# Designing a small binder for 6,7-dimethyl-8-ribityllumazine synthase

Target: MISKKIIEHKKLNGNKLRIGIVKAQWNNSITDNLLAGCLKSLSNAGVNKKNIFVLEVPGSFELPFSAQKIIKEKRVDVVIVLGCLIKGETRHDEYIAQAVSQGIMRLGLETGVPVIFGVLTCQIEKQAIDRSVGENNHGYFWGEAGVAMGLLKKNKT

Starting binder: MLSEKEVDEIFKKYMERLIKLFGGDSKDPDDKDLLDRYVESQYESFSEAFKGYSDPDFLKELLKMIFN

Co-folded model of the target and the binder:
Amino acid sequence: MISKKIIEHKKLNGNKLRIGIVKAQWNNSITDNLLAGCLKSLSNAGVNKKNIFVLEVPGSFELPFSAQKIIKEKRVDVVIVLGCLIKGETRHDEYIAQAVSQGIMRLGLETGVPVIFGVLTCQIEKQAIDRSVGENNHGYFWGEAGVAMGLLKKNKT
Amino acid sequence: MLSEKEVDEIFKKYMERLIKLFGGDSKDPDDKDLLDRYVESQYESFSEAFKGYSDPDFLKELLKMIFN
Repeated sequence: MISKKIIEHKKLNGNKLRIGIVKAQWNNSITDNLLAGCLKSLSNAGVNKKNIFVLEVPGSFELPFSAQKIIKEKRVDVVIVLGCLIKGETRHDEYIAQAVSQGIMRLGLETGVPVIFGVLTCQIEKQAIDRSVGENNHGYFWGEAGVAMGLLKKNKT
Repeated sequence: MLSEKEVDEIFKKYMERLIKLFGGDSKDPDDKDLLDRYVESQYESFSEAFKGYSDPDFLKELLKMIFN
């Protein structure tokens, strides 16, 4: 069982990282909040704004393809994909979540570029809102994960 | 449906492959710190996306991808 644990965290320095972000427009108010949280954590880690490349796509299904595009075009150290799927909004929410999660895993393994899976998959809208605002904004945590994995990759090249 | 044990095994193997790809070493304290930060947010994200999945072909393909 992988569980949350209390560990001592050093402050990370991401000032040399090139970071791609792909944001889905579906549930835009939520994904905009995720992006804001993500950008805040990148800024706190010293990531240079000129090295942050943002693409927007219509929905979460497009995230793996566009992540691959940004890897190819921007030579990024990490990609963070941001999306939100709420049960019942489409007939295929579960299939989309599964396809995107598998696509993101495959992309990271095939390209050697870490890809942060930042897609909320919630039963109701309130859960997605609660995870996209304030101190529980998952976008912030995913930005931190992105800096960590970008550094892991970059430190070994 | 994927059991919690199956999700744990898939994610653990996925992490092992990522570490190898990046030349990392989970026994190196600095690498472990970076990996732990990733795990704190990503296990839940993947686990929730896998929730309720019942297609045996998806599990088979995911296991092929991760373990091969």

None of these binders was made or tested, so every structure and binding effect is a prediction.

## Mutant 1

The binder's Glu61 only grazes the target's Gln102. What does swapping glutamate 61 to leucine do?

Prediction: Binding is about the same. Leucine finds no lasting contact, so the starting binder remains the working design.

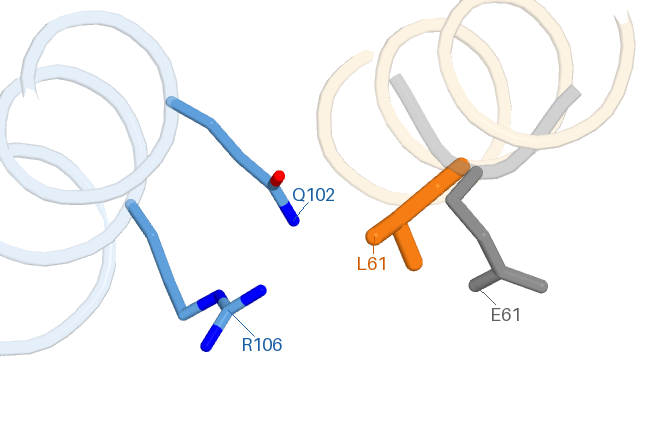
Glutamate 61 to leucine near target Gln102 and Arg106, with the old side chain gray, the new one orange and target residues blue. The close-ups each come from a single predicted structure, whose polar contacts are dashed; the text goes by what most predictions agree on, which may be fewer bonds.

## Mutant 2

Binder Phe46 rests against the target's Ser101, Met105 and Phe117. How does phenylalanine 46 to methionine fare?

Prediction: The mutant comes out behind. Methionine keeps Met105 and Phe117 but loses Ser101, suggesting that a broad ring covers this patch better.

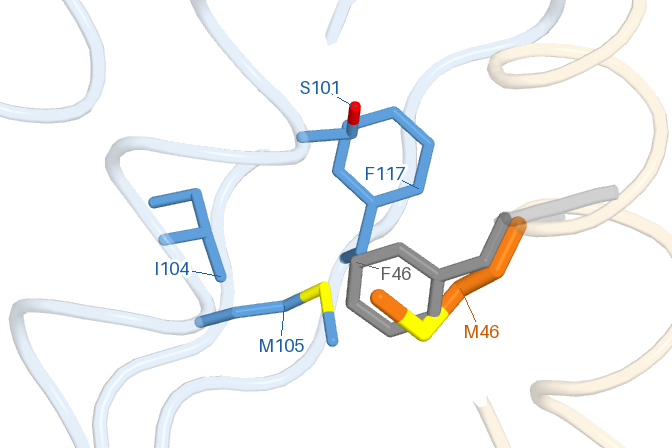
Phenylalanine 46 to methionine, with target Ser101, Met105 and Phe117.

## Mutant 3

Binder Tyr14 lies on target Met105 and Leu109, Glu48 brushes Thr121, and Phe11 has no stable partner. What follows from phenylalanine 11 to tryptophan, tyrosine 14 to tryptophan and glutamate 48 to lysine?

Prediction: Little changes, and the working design stays. Trp14 keeps the same partners, Trp11 finds none, and Lys48 sits near the target's similarly charged Arg131.

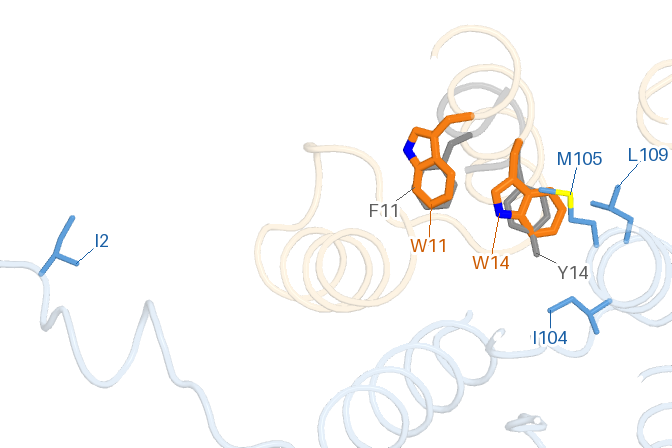
Phenylalanine 11 and tyrosine 14 to tryptophan, with target Met105 and Leu109.

## Mutant 4

Binder Gln42 contacts target Ile116 and Phe117, hydrogen bonding to the latter's backbone. What about glutamine 42 to tyrosine?

Prediction: Binding is far weaker, with no reliable placement of the binder. Tyrosine is probably too bulky and cannot reproduce the amide's bond to the target strand.

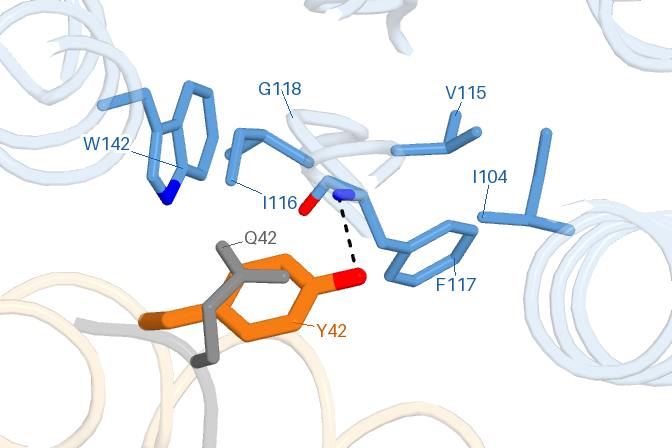
Glutamine 42 to tyrosine, with target Ile116, Phe117 and Trp142.

## Mutant 5

Binder Leu35 leans on target Leu152, while Phe11 and Glu48 make little or no contact. How do phenylalanine 11 to histidine, leucine 35 to isoleucine and glutamate 48 to glutamine fare?

Prediction: The effect is negative. Ile35 hardly reaches Leu152, and the other two gain nothing. Looser packing may be responsible, though no swap is isolated.

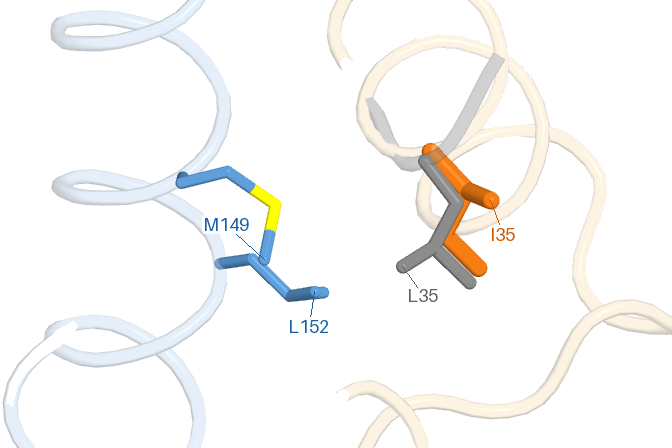
Leucine 35 to isoleucine, with target Met149 and Leu152.

## Mutant 6

Binder Glu44 just skims target His138. Does glutamate 44 to aspartate matter?

Prediction: The effect is about neutral, leaving the working design unchanged. The shorter acid gives up a contact that apparently contributed little.

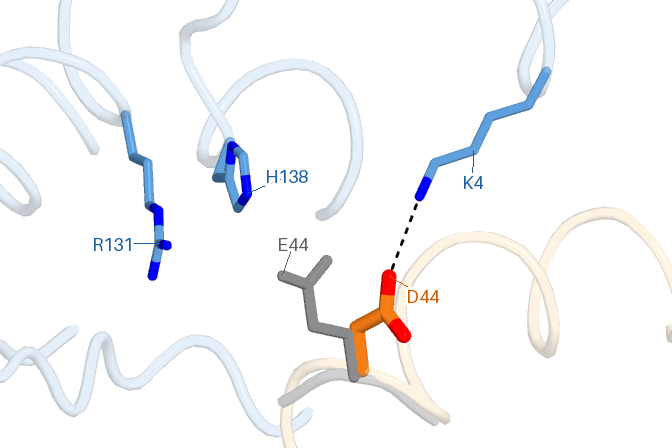
Glutamate 44 to aspartate, with target Arg131 and His138.

## Mutant 7

Binder Phe22 covers target Gly112, Pro114, Met149 and Leu152. Binder Asp31 and Leu35 also touch Leu152, and Asp31 forms a salt bridge with target Lys156. What comes of phenylalanine 22 to methionine, aspartate 31 to methionine and leucine 35 to glutamine?

Prediction: This mutant binds worse. Met22 meets Pro114, Leu152 and Lys153, but Met31 cannot form the salt bridge and Gln35 leaves Leu152. Either loss could contribute.

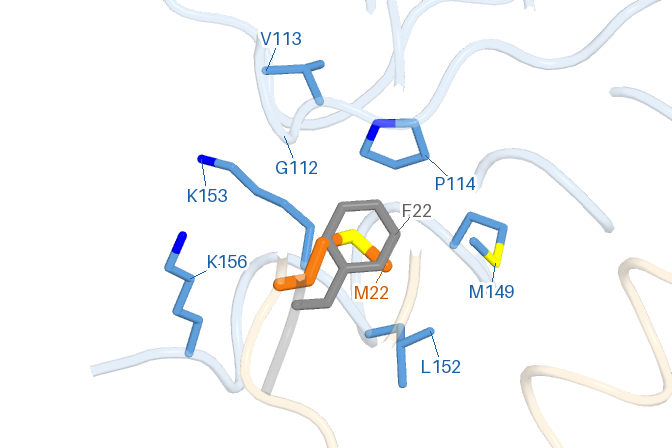
Phenylalanine 22 to methionine, with target Pro114, Met149, Leu152 and Lys153.

## Mutant 8

Binder Arg37 touches target His9, Leu12 and Ala148 and bonds to Lys10's backbone. Binder Gln42 holds the target strand, and Phe11 has no partner. What happens with phenylalanine 11 to serine, arginine 37 to lysine and glutamine 42 to aspartate?

Prediction: Binding is far less likely, and the model finds no convincing arrangement. Given mutant 4, position 42 is the main suspect, since aspartate is shorter and lacks glutamine's hydrogen bond donor. The other swaps may share the blame.

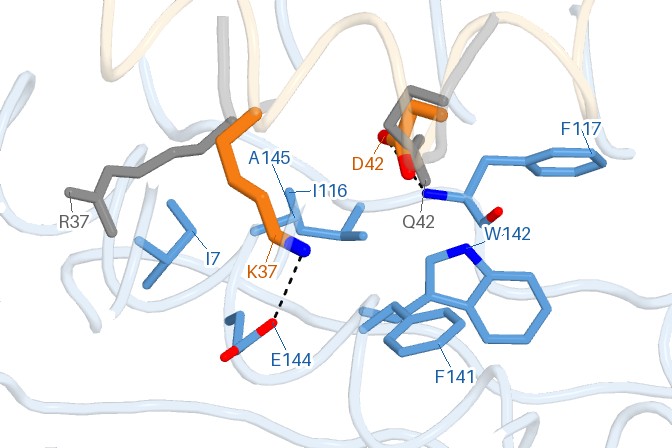
Arginine 37 to lysine and glutamine 42 to aspartate, with target Ile116, Phe117 and Glu144.

## Mutant 9

Binder Ala49 sits against target Ala97 and Phe117. What is the effect of alanine 49 to histidine?

Prediction: The mutant falls behind. Histidine adds target Ser101, but binder Ser45 loses its hydrogen bond to target Trp142. The larger, polar ring may crowd a close fit.

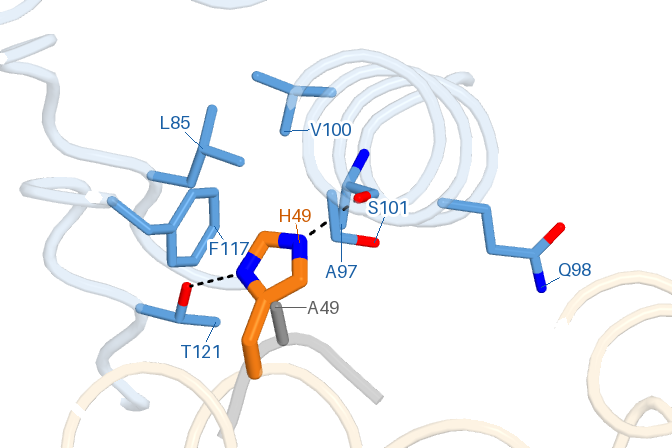
Alanine 49 to histidine, with target Ala97, Ser101 and Phe117.

## Mutant 10

Binder Gly52 grazes target Gln98, Tyr53 rests on it, and Phe67 has no lasting contact. What do glycine 52 to phenylalanine, tyrosine 53 to phenylalanine and phenylalanine 67 to methionine do?

Prediction: The mutant comes out ahead and becomes the working design. Phe52 reaches target Leu85, Ile86, Lys87, Asp93, Glu94, Ala97 and Thr121, and its backbone bonds to Lys87. Phe53 spans Glu94, Ala97 and Gln98, while Met67 stays unengaged. Filling this pocket plausibly helps, though the swaps share the credit.

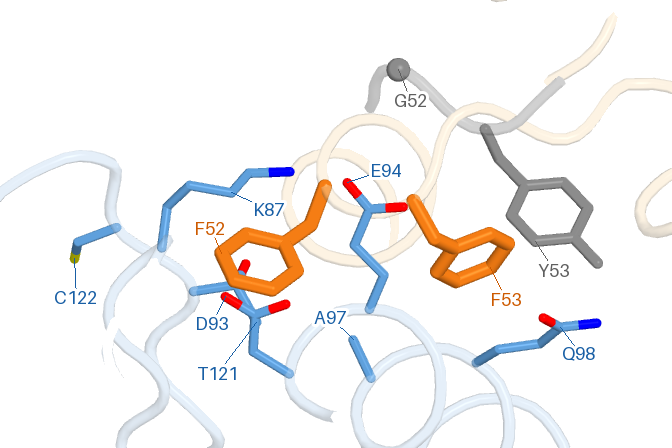
Glycine 52 and tyrosine 53 to phenylalanine, with the old binder laid onto the new pose beside target Lys87, Glu94, Ala97 and Thr121.

## Mutant 11

Binder Arg17 and Leu21 touch target Leu109, and Phe52 occupies its pocket. How do arginine 17 to alanine, leucine 21 to valine and phenylalanine 52 to methionine compare?

Prediction: The result is roughly level, so the working design stands. Val21 keeps Leu109 and Ala17 nearly loses it. Met52 retains most of the pocket, which apparently does not require a ring.

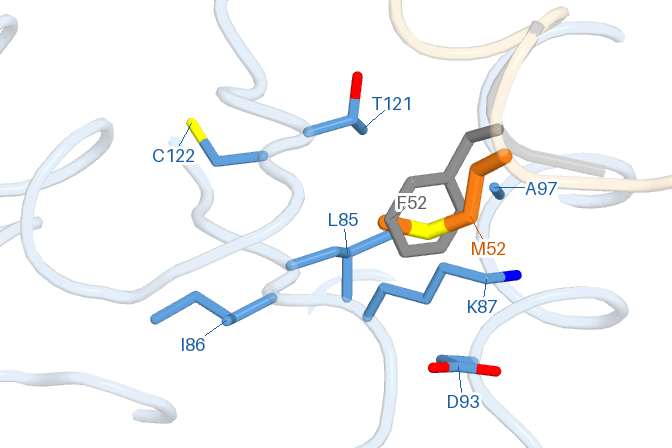
Phenylalanine 52 to methionine, with target Leu85, Lys87, Ala97 and Thr121.

## Mutant 12

Binder Leu34 nestles among target Leu12, Ala148, Leu151 and Leu152. What does leucine 34 to valine change?

Prediction: The mutant binds more weakly. Valine picks up Met149 but misses Leu12 and Leu151, and binder Leu35 loses its contacts too. This hydrophobic hollow seems to need leucine's reach.

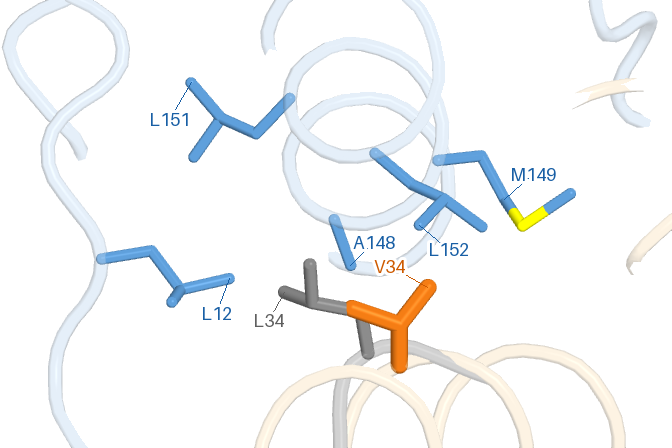
Leucine 34 to valine, with target Leu12, Ala148, Leu151 and Leu152.

## Mutant 13

Binder Phe50 lies against target Ser101 and Met105. How about phenylalanine 50 to asparagine?

Prediction: The effect is strongly negative. Asparagine holds neither partner, and binder Ser45 loses its bond to target Phe117's backbone. The ring may both cover Met105 and brace the surrounding binder.

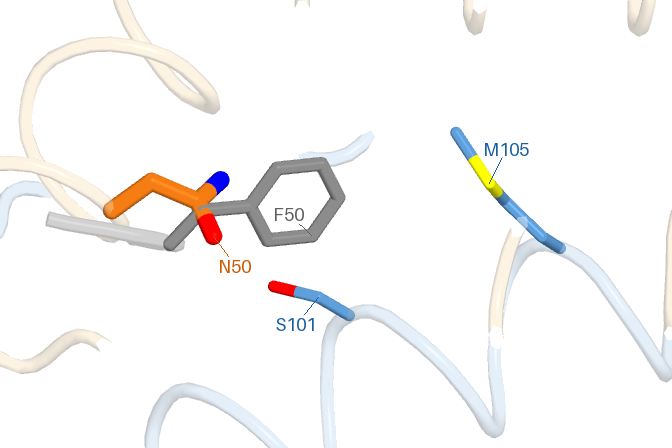
Phenylalanine 50 to asparagine, with target Ser101 and Met105.

## Mutant 14

Binder Phe22 touches target Gly112, Val113, Pro114, Met149 and Leu152. What does phenylalanine 22 to methionine do alone?

Prediction: The mutant binds more tightly and becomes the working design. Methionine trades Gly112 and Val113 for Lys153, perhaps because a flexible chain follows the target helix better. This points to the other swaps in mutant 7 as its problem, although the background has since changed.

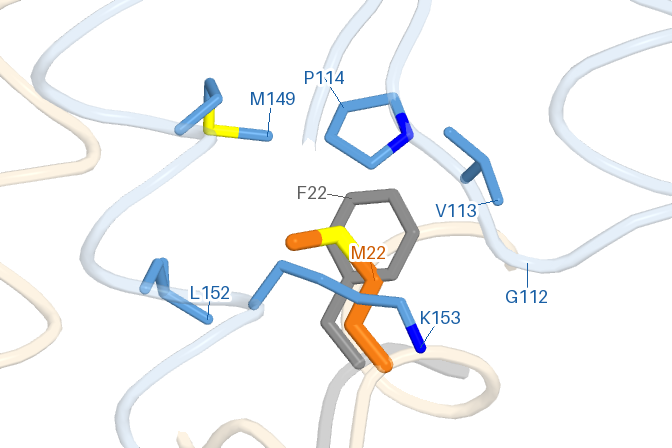
Phenylalanine 22 to methionine, with target Pro114, Met149, Leu152 and Lys153.

## Mutant 15

Binder Gly24 skims target Leu152 and Lys156, Asp31 pairs with Lys156, and Arg37 contacts His9, Lys10, Leu12 and Ala148. What results from glycine 24 to valine, aspartate 31 to glutamate and arginine 37 to isoleucine?

Prediction: The effect is positive, making this the working design. Val24 and Glu31 both press on Leu152, Glu31 keeps the salt bridge, and Ile37 settles on target Glu144 and Ala148. Binder Asp33 also pairs with Lys10. Added packing with preserved charge pairing may explain the joint gain.

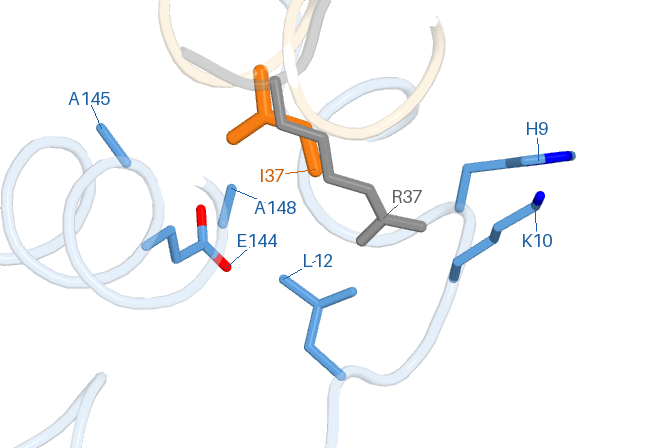
Arginine 37 to isoleucine, with target Leu12, Glu144 and Ala148.

## Mutant 16

Binder Ser45 touches target Phe117 and hydrogen bonds to its backbone and to Trp142. What follows from serine 45 to proline?

Prediction: Binding is much worse. Proline touches both residues but bonds to neither, and it probably strains the binder's helix as well.

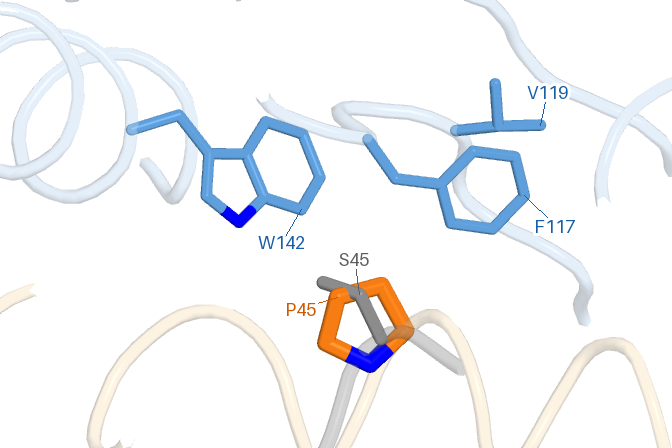
Serine 45 to proline, with target Phe117 and Trp142.

## Mutant 17

Binder Leu21 touches target Leu109, Leu35 touches Leu152, and Phe46 covers Ser101, Met105 and Phe117. How do leucine 21 to alanine, leucine 35 to phenylalanine and phenylalanine 46 to leucine fare?

Prediction: The mutant comes out behind. Ala21 keeps Leu109 and Phe35 adds Met149, but Leu46 loses Ser101. That echoes mutant 2, although the cause is not isolated here.

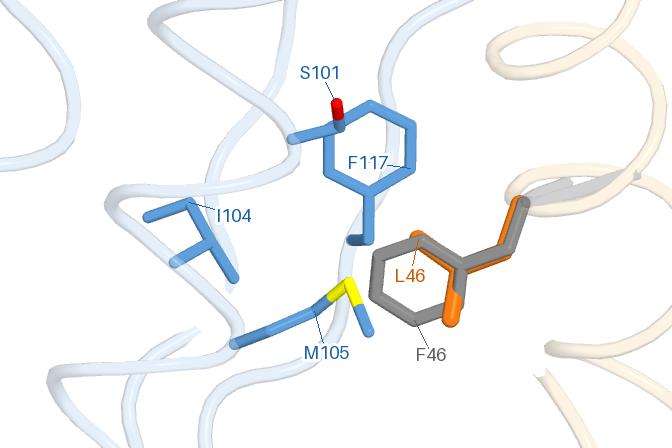
Phenylalanine 46 to leucine, with target Ser101, Met105 and Phe117.

## What the predictions favor

The best design is mutant 15, which also carries the swaps from mutants 10 and 14. It is predicted to bind far better than the start, with a confidently modelled interface.

Final binder: MLSEKEVDEIFKKYMERLIKLMGVDSKDPDEKDLLDIYVESQYESFSEAFKFFSDPDFLKELLKMIMN

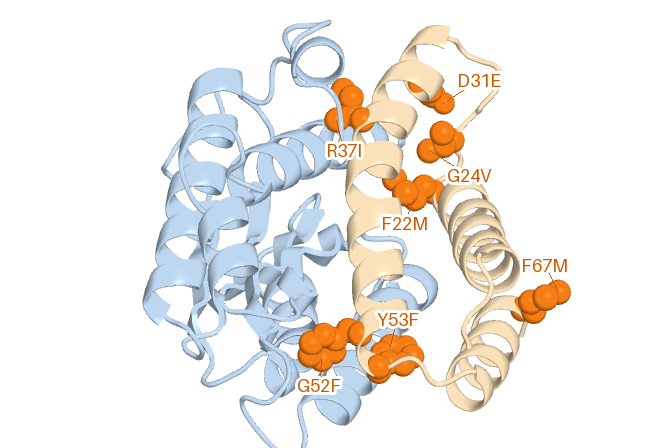
The final complex, with the target pale blue, the binder pale orange and side chains that differ from the start as orange spheres.

At the center, the predictions favor binder Gln42 and Ser45 hydrogen bonding to target Phe117's backbone, with a small residue at 49. They prefer aromatic rings at binder positions 46 and 50, near target Met105, although Phe50 makes no steady contact in the final model. A large hydrophobic residue at 52, phenylalanine or methionine, suits the pocket by target Leu85 and Ala97.

Along the target helix bearing Ala148 and Leu152, the model favors binder Met22 and Leu34. The best design adds nonpolar Val24, Leu35 and Ile37 there, with nearby acids pairing with target Lys10 and Lys156. Binder positions 44 and 61 appear tolerant.

The predictions argue against replacing Gln42, putting proline at 45 or histidine at 49, shortening Leu34, and removing the rings at 46 or 50.